Researcher: One aspartate stands out at this site. It sits on a helix of the target, a plasmid stabilization protein from Saprospirales, and offers a negative charge to any binder that docks there. These are the two chains.
Target: MAGTYTVTVTPSAIADLQEALNYIAENQSLTSANSIQDEILNAIERLEKMPESHPPVRETHDVVGTKYRRIIAGNYRIIYQVDELRPEVFVIRILHVKRGPDFVRGALL
Starting binder: MPKRYKLIFESGAVVSAEIEDGRVSAVLRDPETGESRSLTFEVDADGRMLNVTEIDPNSGLEFDPFHLPILARLAAR

Backbone model:
Amino acid sequence: MAGTYTVTVTPSAIADLQEALNYIAENQSLTSANSIQDEILNAIERLEKMPESHPPVRETHDVVGTKYRRIIAGNYRIIYQVDELRPEVFVIRILHVKRGPDFVRGALL
Amino acid sequence: MPKRYKLIFESGAVVSAEIEDGRVSAVLRDPETGESRSLTFEVDADGRMLNVTEIDPNSGLEFDPFHLPILARLAAR
Repeated sequence: MAGTYTVTVTPSAIADLQEALNYIAENQSLTSANSIQDEILNAIERLEKMPESHPPVRETHDVVGTKYRRIIAGNYRIIYQVDELRPEVFVIRILHVKRGPDFVRGALL
Repeated sequence: MPKRYKLIFESGAVVSAEIEDGRVSAVLRDPETGESRSLTFEVDADGRMLNVTEIDPNSGLEFDPFHLPILARLAAR
């Protein structure tokens, strides 16, 4: 039976989320910000089971292999790392999908 | 089986939460002082926090206003 993981949201990921929600609330609407918050939190909830079922981050794969994986919520990439032994998932960053490869590598390496 | 989350502040403070059947049990811990503060609440289908009960109300710690709504939204699922 697949185990369940504790999902830990790191300070950098919380800051990323706050930044994204503030931006959307200021430039679109509070309703849009709430909607994307729900999508992101739903995706984070799903990481409790089978977190290895989602693809690795391609931008860092040549350096760190499958260390970082990601799941998509709307226009955001939720980047996380899995510790199978605890078991625990660490949500590391929440980045807009339009961020280029150099930005993504800089955020993770 | 309860779902388990941790939310980590930039200050290093940690909120540890267990969520089951729309109920949240959360502990905020300050790693510098060892102080903790506990509360429980329930959520309705819309994610509104109900029946908030502080277990250790005399702690000087305050939950971050961003963290409790996150837990409430997770519990509403």
The aspartate is the target's D38. What surrounds it, and how does the starting binder meet it?

Modeller: The binder's R73 and R77 both form salt bridges with D38. Nearby, the target's helices present L17 and L41 as greasy patches, Q37 as a polar neighbor, and E45 and E48 as further acids. The other half of the site is a target strand, T6 to V9, with E88 alongside. The binder's first strand pairs with it through backbone hydrogen bonds from R4, K6 and I8, while its C-terminal helix, carrying F66, I70, R73 and L74, covers the target's helices. Both the structures and the effect of every replacement are computed with a structure prediction model; none of it is measured.

Researcher: Start with the strand, and a double replacement, K6F with I8T. K6 lies against the target's T6 and T8, and I8 against T8 and P11; both also hold backbone hydrogen bonds, K6 to V7 and V9, I8 to V9. Does the pair gain or lose affinity relative to the current lead, which is still the starting design?

Modeller: It loses affinity by a large margin, according to the prediction, so the lead stays. The model can't place either new side chain reliably, so there are no contacts to compare. Phenylalanine gives up a positive charge near E88, and threonine is smaller and more polar than isoleucine, but the round can't separate the two.

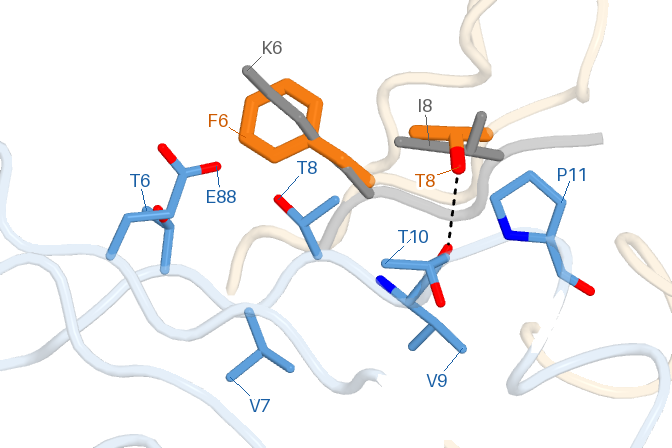
K6F and I8T near the target's T6, V7, T8, V9, T10, P11 and E88, with the old side chains in gray, the new ones in orange and the target's residues in blue. In every panel, a dashed line is a polar contact in that particular model; the text follows the consensus of the predictions, so the two can differ.

Researcher: Next is E10R, in the loop just after that strand. E10 only grazes the target's P11 and A15. Does binding drop?

Modeller: No, predicted binding holds about steady, and the lead is unchanged. R10 grazes the same two residues. Neither is charged, which may be why reversing the charge here matters little.

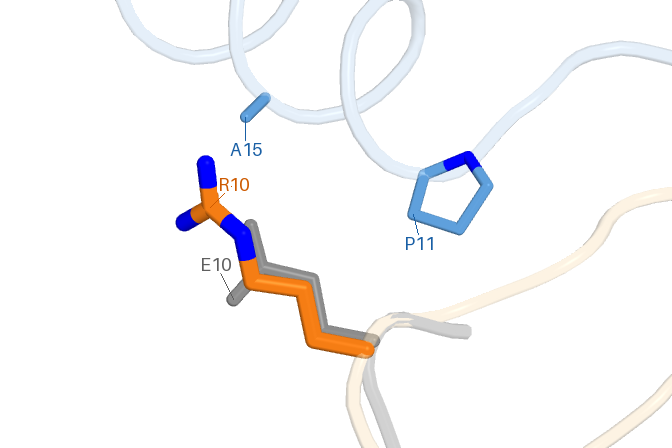
E10R beside the target's P11 and A15.

Researcher: Now F9M, at the end of the first strand. F9 makes only slight contact with the target's P11. How does the replacement affect the favourability of binding?

Modeller: It goes up in the prediction, a plain improvement, so F9M is carried forward as the current lead. M9 makes the same slight contact with P11, so the contacts don't explain the gain.

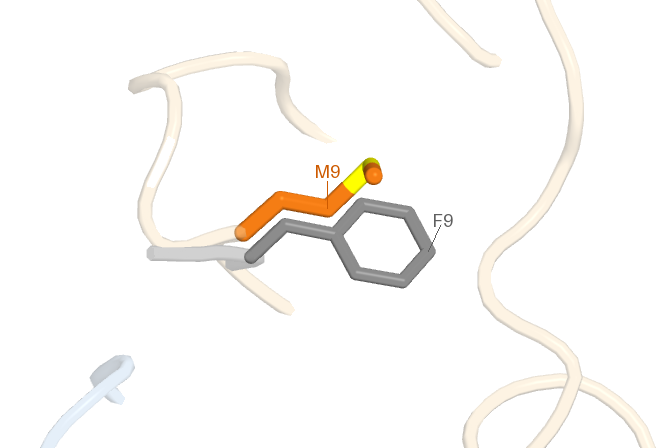
F9M, with no target residue close enough to be drawn.

Researcher: On that lead, take F66N, on the C-terminal helix. F66 rests on the target's I14, L17 and Q18. Does asparagine improve affinity?

Modeller: No, predicted affinity drops, and the F9M design remains the lead. N66 still meets Q18 but no longer reaches I14 or L17. A likely reason is that asparagine is too short and too polar to cover that greasy surface.

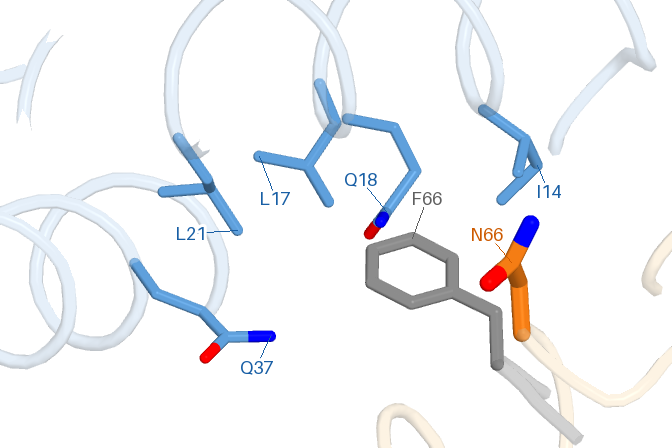
F66N near the target's I14, L17, Q18, L21 and Q37.

Researcher: The next round pairs R4E on the strand with L74Y on the helix. R4 lies against the target's T6 and has a backbone hydrogen bond to V7; L74 covers L41. Gain or loss?

Modeller: A large predicted loss, so the pair is dropped. Neither new residue is placed with any certainty. Glutamate reverses a charge and tyrosine adds bulk, but which of them does the harm, or whether both do, stays open.

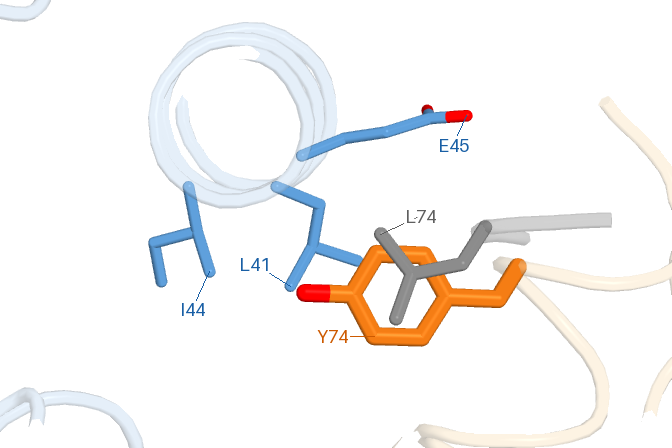
L74Y near the target's L41, I44 and E45.

Researcher: Then D64P, in the loop before the helix, with A72S on the helix. In the current lead, neither D64 nor A72 has a steady contact with the target. Does binding drop with both replaced?

Modeller: No, it is predicted to stay about level, and the lead stands. P64 and S72 don't settle against the target either, though the binder's R77 now touches E45. Positions this far from the interface would be expected to have little direct say.

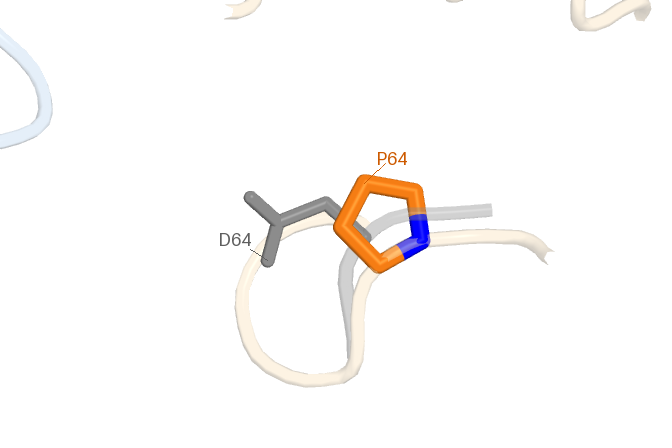
D64P, with no target residue close enough to be drawn.

Researcher: Back to the aspartate, with R73H. R73 forms a salt bridge with the target's D38, hydrogen-bonds to the backbone of N34, and lies along Q37 and L41. What happens to the favourability of binding?

Modeller: It goes down in the prediction, so R73 is kept. H73 still hydrogen-bonds to D38 and touches L41, but the salt bridge and the contacts with N34 and Q37 are gone. Histidine is shorter and mostly uncharged at neutral pH, which probably makes it a weaker partner for an acid.

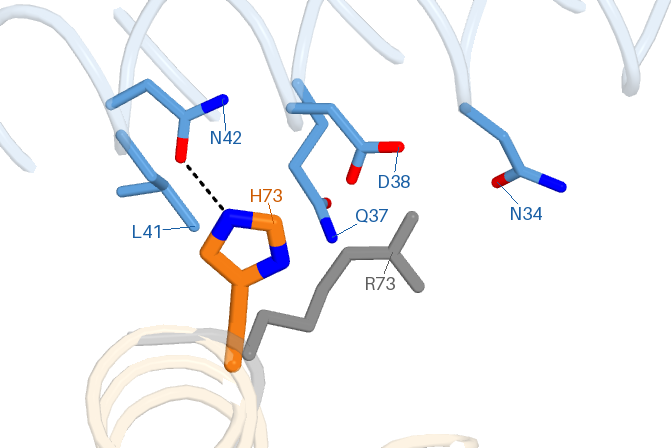
R73H near the target's N34, Q37, D38, L41 and N42.

Researcher: Next, K6H together with F66L. K6 lies over the target's T6 and T8 and pairs by backbone with V7 and V9; F66 covers I14, L17 and Q18. Does this improve affinity?

Modeller: No, affinity is predicted to drop, and the lead doesn't change. H6 keeps K6's contacts and adds hydrogen bonds to T8 and E88, while L66 keeps I14 and Q18 but loses L17. Leucine's smaller size may contribute, yet the round can't assign the loss to either replacement.

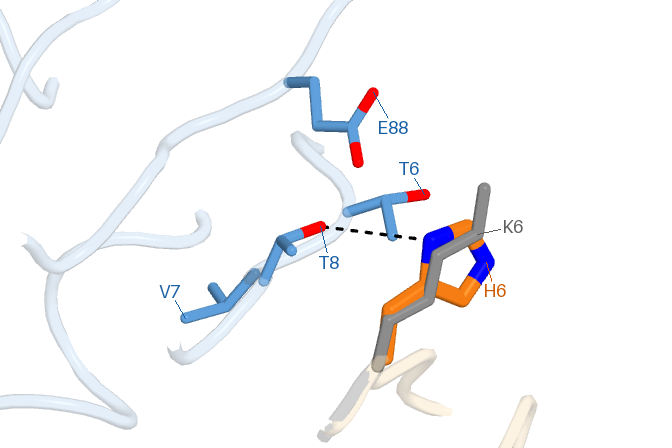
K6H near the target's T6, V7, T8 and E88.

Researcher: Another pair: Y5L on the strand, where Y5 touches the target's V7, and F66K on the helix, where F66 rests on I14, L17 and Q18. Gain or loss against the current lead?

Modeller: Neither, by the prediction; the two designs come out about equal, and the lead stays. L5 touches V9 as well as V7, and K66 holds on to I14 and Q18. The binder's I70 picks up L17, while K3 loses touch with E48 and R4 loses both T6 and its backbone bond to V7. Lysine's long chain may stand in for part of phenylalanine's cover, though gains and losses could also be offsetting each other.

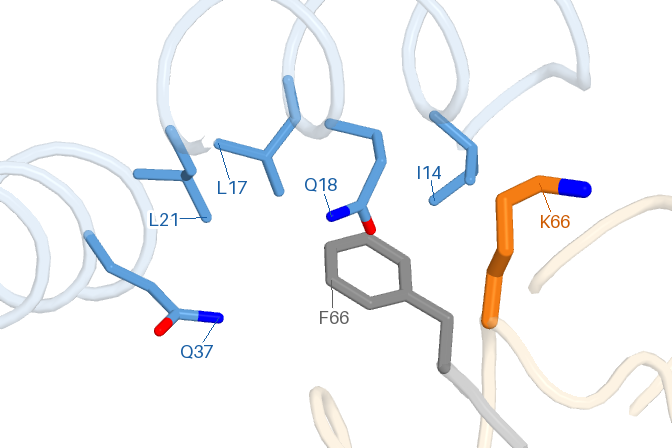
F66K near the target's I14, L17, Q18, L21 and Q37.

Researcher: R4H by itself now. R4 leans on the target's T6 and has a backbone hydrogen bond to V7. Does binding drop?

Modeller: Yes, predicted binding drops, so arginine stays. H4 keeps the backbone bond to V7 but no longer reaches T6. The shorter side chain is a plausible cause.

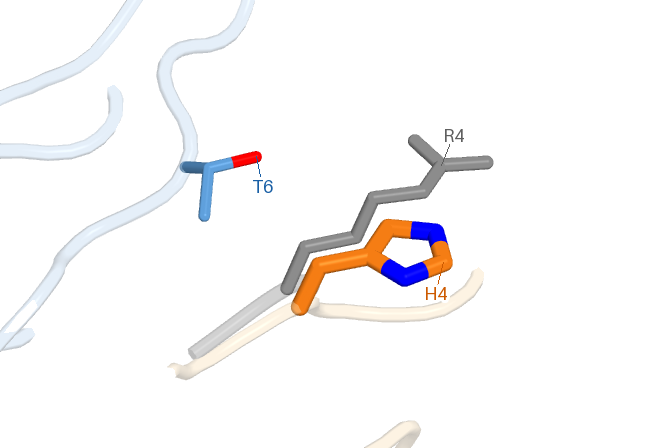
R4H near the target's T6.

Researcher: Then K3I with R73Q, one on each side of the site. K3 has a salt bridge with the target's E45 and also touches E48; R73 has its salt bridge with D38, its bond to the backbone of N34, and contacts with Q37 and L41. How is favourability affected?

Modeller: It is predicted to go down, and the lead is kept. I3 still touches E45 and E48, and Q73 touches only L41; R4 gains a hydrogen bond to T6. Both replacements remove a positive charge that faced an acid, which likely costs binding, but the two can't be weighed separately.

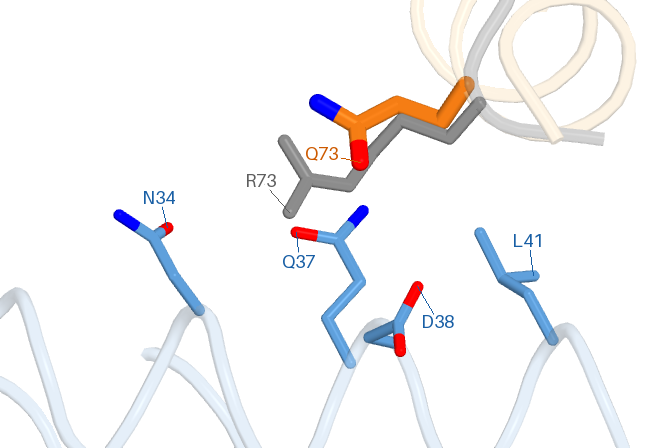
R73Q near the target's N34, Q37, D38 and L41.

Researcher: I70Q is next, in the middle of the helix. I70 sits against the target's L41. Does glutamine improve affinity?

Modeller: No, predicted affinity drops, and by a lot; I70 remains. Q70 hydrogen-bonds to Q37 but gives up L41. Putting a polar side chain where a greasy one met leucine is the likely problem, and the new bond doesn't appear to make up for it.

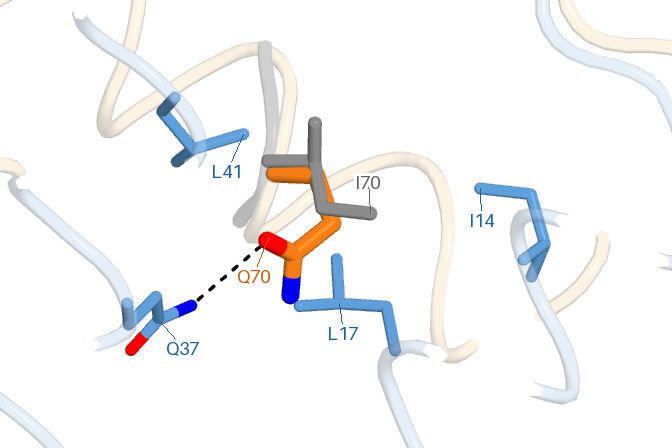
I70Q near the target's I14, L17, Q37 and L41.

Researcher: Now two tryptophans side by side, L7W and I8W. L7 touches the target's V9; I8 touches T8 and P11 and pairs by backbone with V9. Gain or loss?

Modeller: A large loss, as predicted, and the lead is untouched. Neither tryptophan gets a dependable position. Two such bulky side chains may simply not fit along this strand, but the round doesn't show whether one alone would.

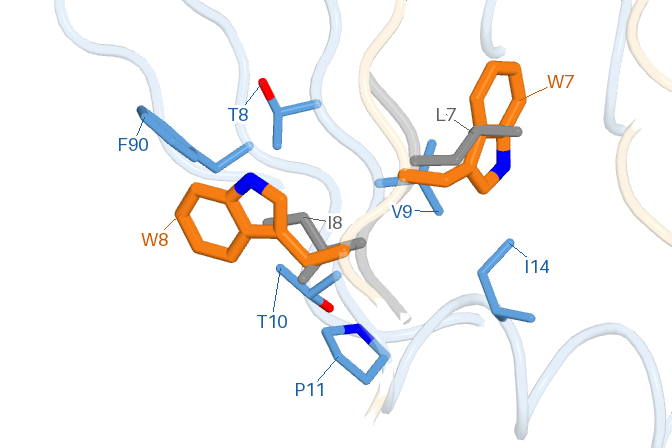
L7W and I8W near the target's T8, V9, T10, P11, I14 and F90.

Researcher: Return to the fourth position with R4K. R4 touches the target's T6 and bonds through its backbone to V7. Does binding drop?

Modeller: No, it holds about steady in the prediction, and the lead stays as it is. K4 keeps both the T6 contact and the backbone bond. Lysine is also long and positively charged, which probably makes it a fair substitute.

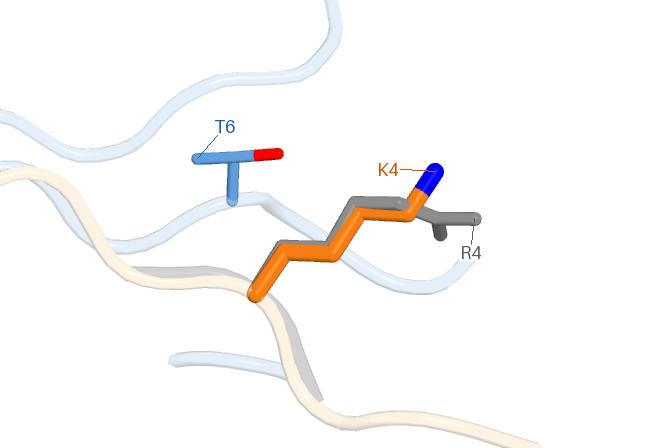
R4K near the target's T6.

Researcher: And F66R, where F66 covers the target's I14, L17 and Q18? What does arginine do to favourability?

Modeller: It is predicted to be largely unaffected, so the lead doesn't move. R66 keeps I14 and Q18 and loses L17, and elsewhere R4 loses T6. Arginine's length probably lets it keep part of the surface F66 covered.

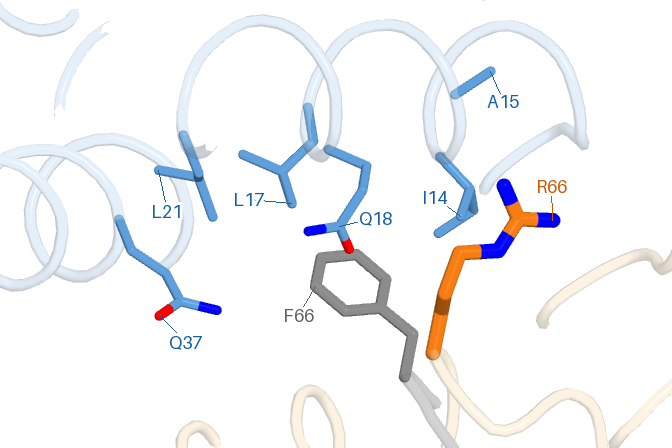
F66R near the target's I14, A15, L17, Q18, L21 and Q37.

Researcher: L7A trims the strand residue that meets the target's V9. Does that improve affinity?

Modeller: No, affinity is predicted to drop, and L7 stays. A7 still touches V9, but K3 loses its salt bridge with E45 and its contact with E48, and R4 loses T6, while R73 gains a contact with N34. Alanine's small side chain probably covers less of the valine.

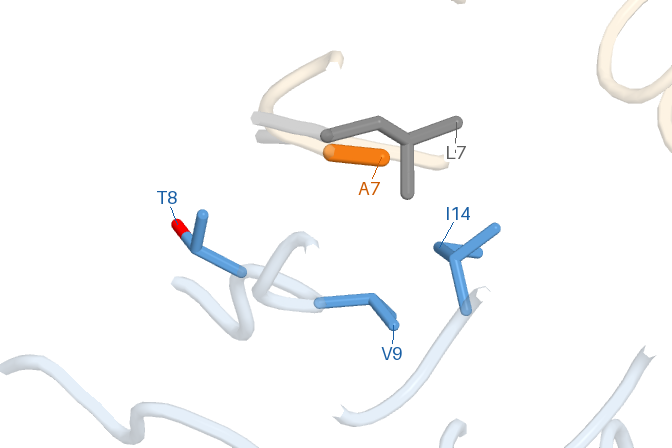
L7A near the target's T8, V9 and I14.

Researcher: K6E reverses a charge. K6 lies over the target's T6 and T8, with backbone hydrogen bonds to V7 and V9. Gain or loss?

Modeller: A large predicted loss, so lysine is kept. E6 retains the backbone bonds and T8 but loses T6, and its negative charge now sits close to that of E88. Repulsion between the two is the likely reason.

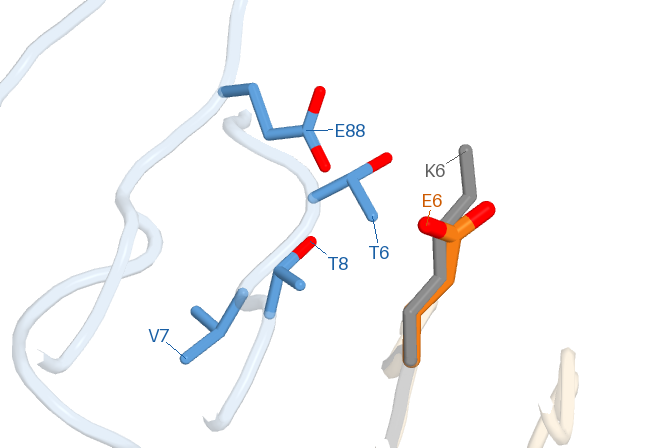
K6E near the target's T6, V7, T8 and E88.

Researcher: M9D revisits the end of the strand, where M9 just brushes the target's P11. Does binding drop?

Modeller: No, the prediction has it about level, and M9 stays in the lead. D9 brushes P11 in the same way. Elsewhere R73 gains a hydrogen bond to Q37 and F66 loses L17. With so little contact at this position, a modest effect is unsurprising.

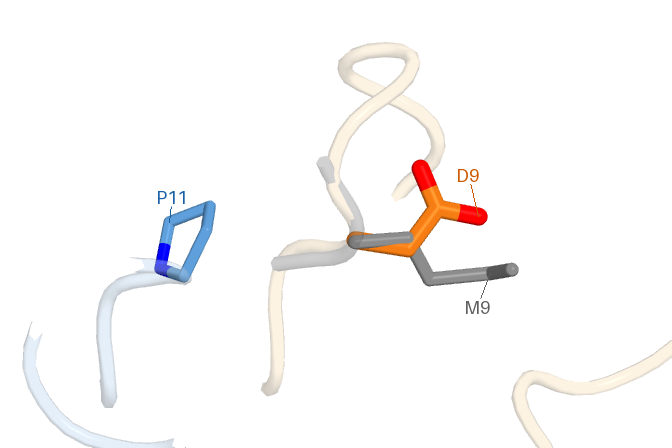
M9D near the target's P11.

Researcher: Next, P31E in a loop, together with P69D on the C-terminal helix. Neither proline has a steady contact with the target. How is favourability affected?

Modeller: It goes up in the prediction, a plain improvement, and both replacements are carried forward. E31 still touches nothing on the target, while D69 hydrogen-bonds to Q37. I70 now reaches L17, and R73 hydrogen-bonds to N34 and Q37. The polar contact with Q37 may help, but the two were never tried apart, so the credit stays shared.

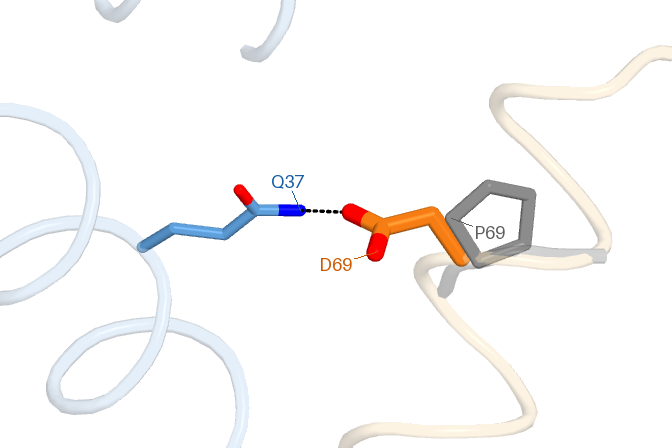
P69D beside the target's Q37.

Researcher: Where does that leave the best design overall?

Modeller: It is the starting binder with F9M, P31E and P69D, and it is predicted to bind far better than the start.
Final binder: MPKRYKLIMESGAVVSAEIEDGRVSAVLRDEETGESRSLTFEVDADGRMLNVTEIDPNSGLEFDPFHLDILARLAAR

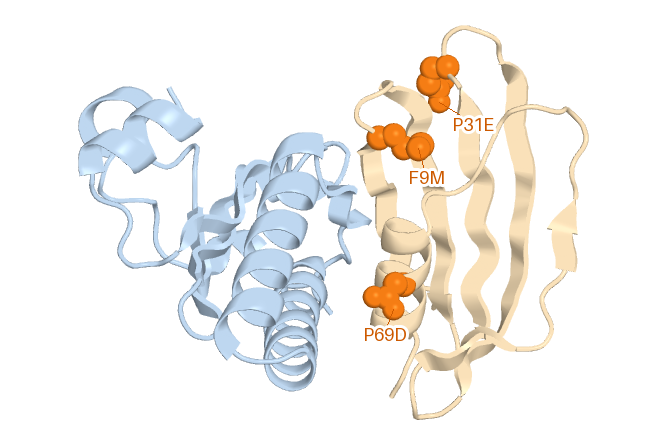
The whole final complex, target in pale blue and binder in pale orange, with the side chains that differ from the start shown as orange spheres.

Researcher: So what does this target want from a binder?

Modeller: The predictions favor a strand that pairs with the target's T6 to V9 and a helix that covers its leucines and reaches D38.

On the strand, position 6 wants a positive charge near E88; glutamate is strongly disfavored. Position 4 wants a long, positive side chain, arginine or lysine, rather than histidine. Position 7 wants a mid-sized greasy residue: alanine looks too small, and tryptophan fared badly, though only alongside a second one at position 8. K3 pairs with E45, but its loss was tried only together with a change at R73.

On the helix, position 70 should stay greasy against L41 and L17. Position 73 wants arginine for D38, since histidine does worse, and so does glutamine in its one, paired trial. Position 66 tolerates phenylalanine, arginine and probably lysine, all able to reach I14 and Q18, but not short asparagine. An aspartate at position 69 can meet Q37, though its own share of the gain is unknown.

Avoid negative charge beside E88, polar side chains over L41, and short ones where reach is needed. At the edge, position 9 favors methionine over phenylalanine for reasons the contacts don't reveal. Whether any of these designs really binds is still unknown.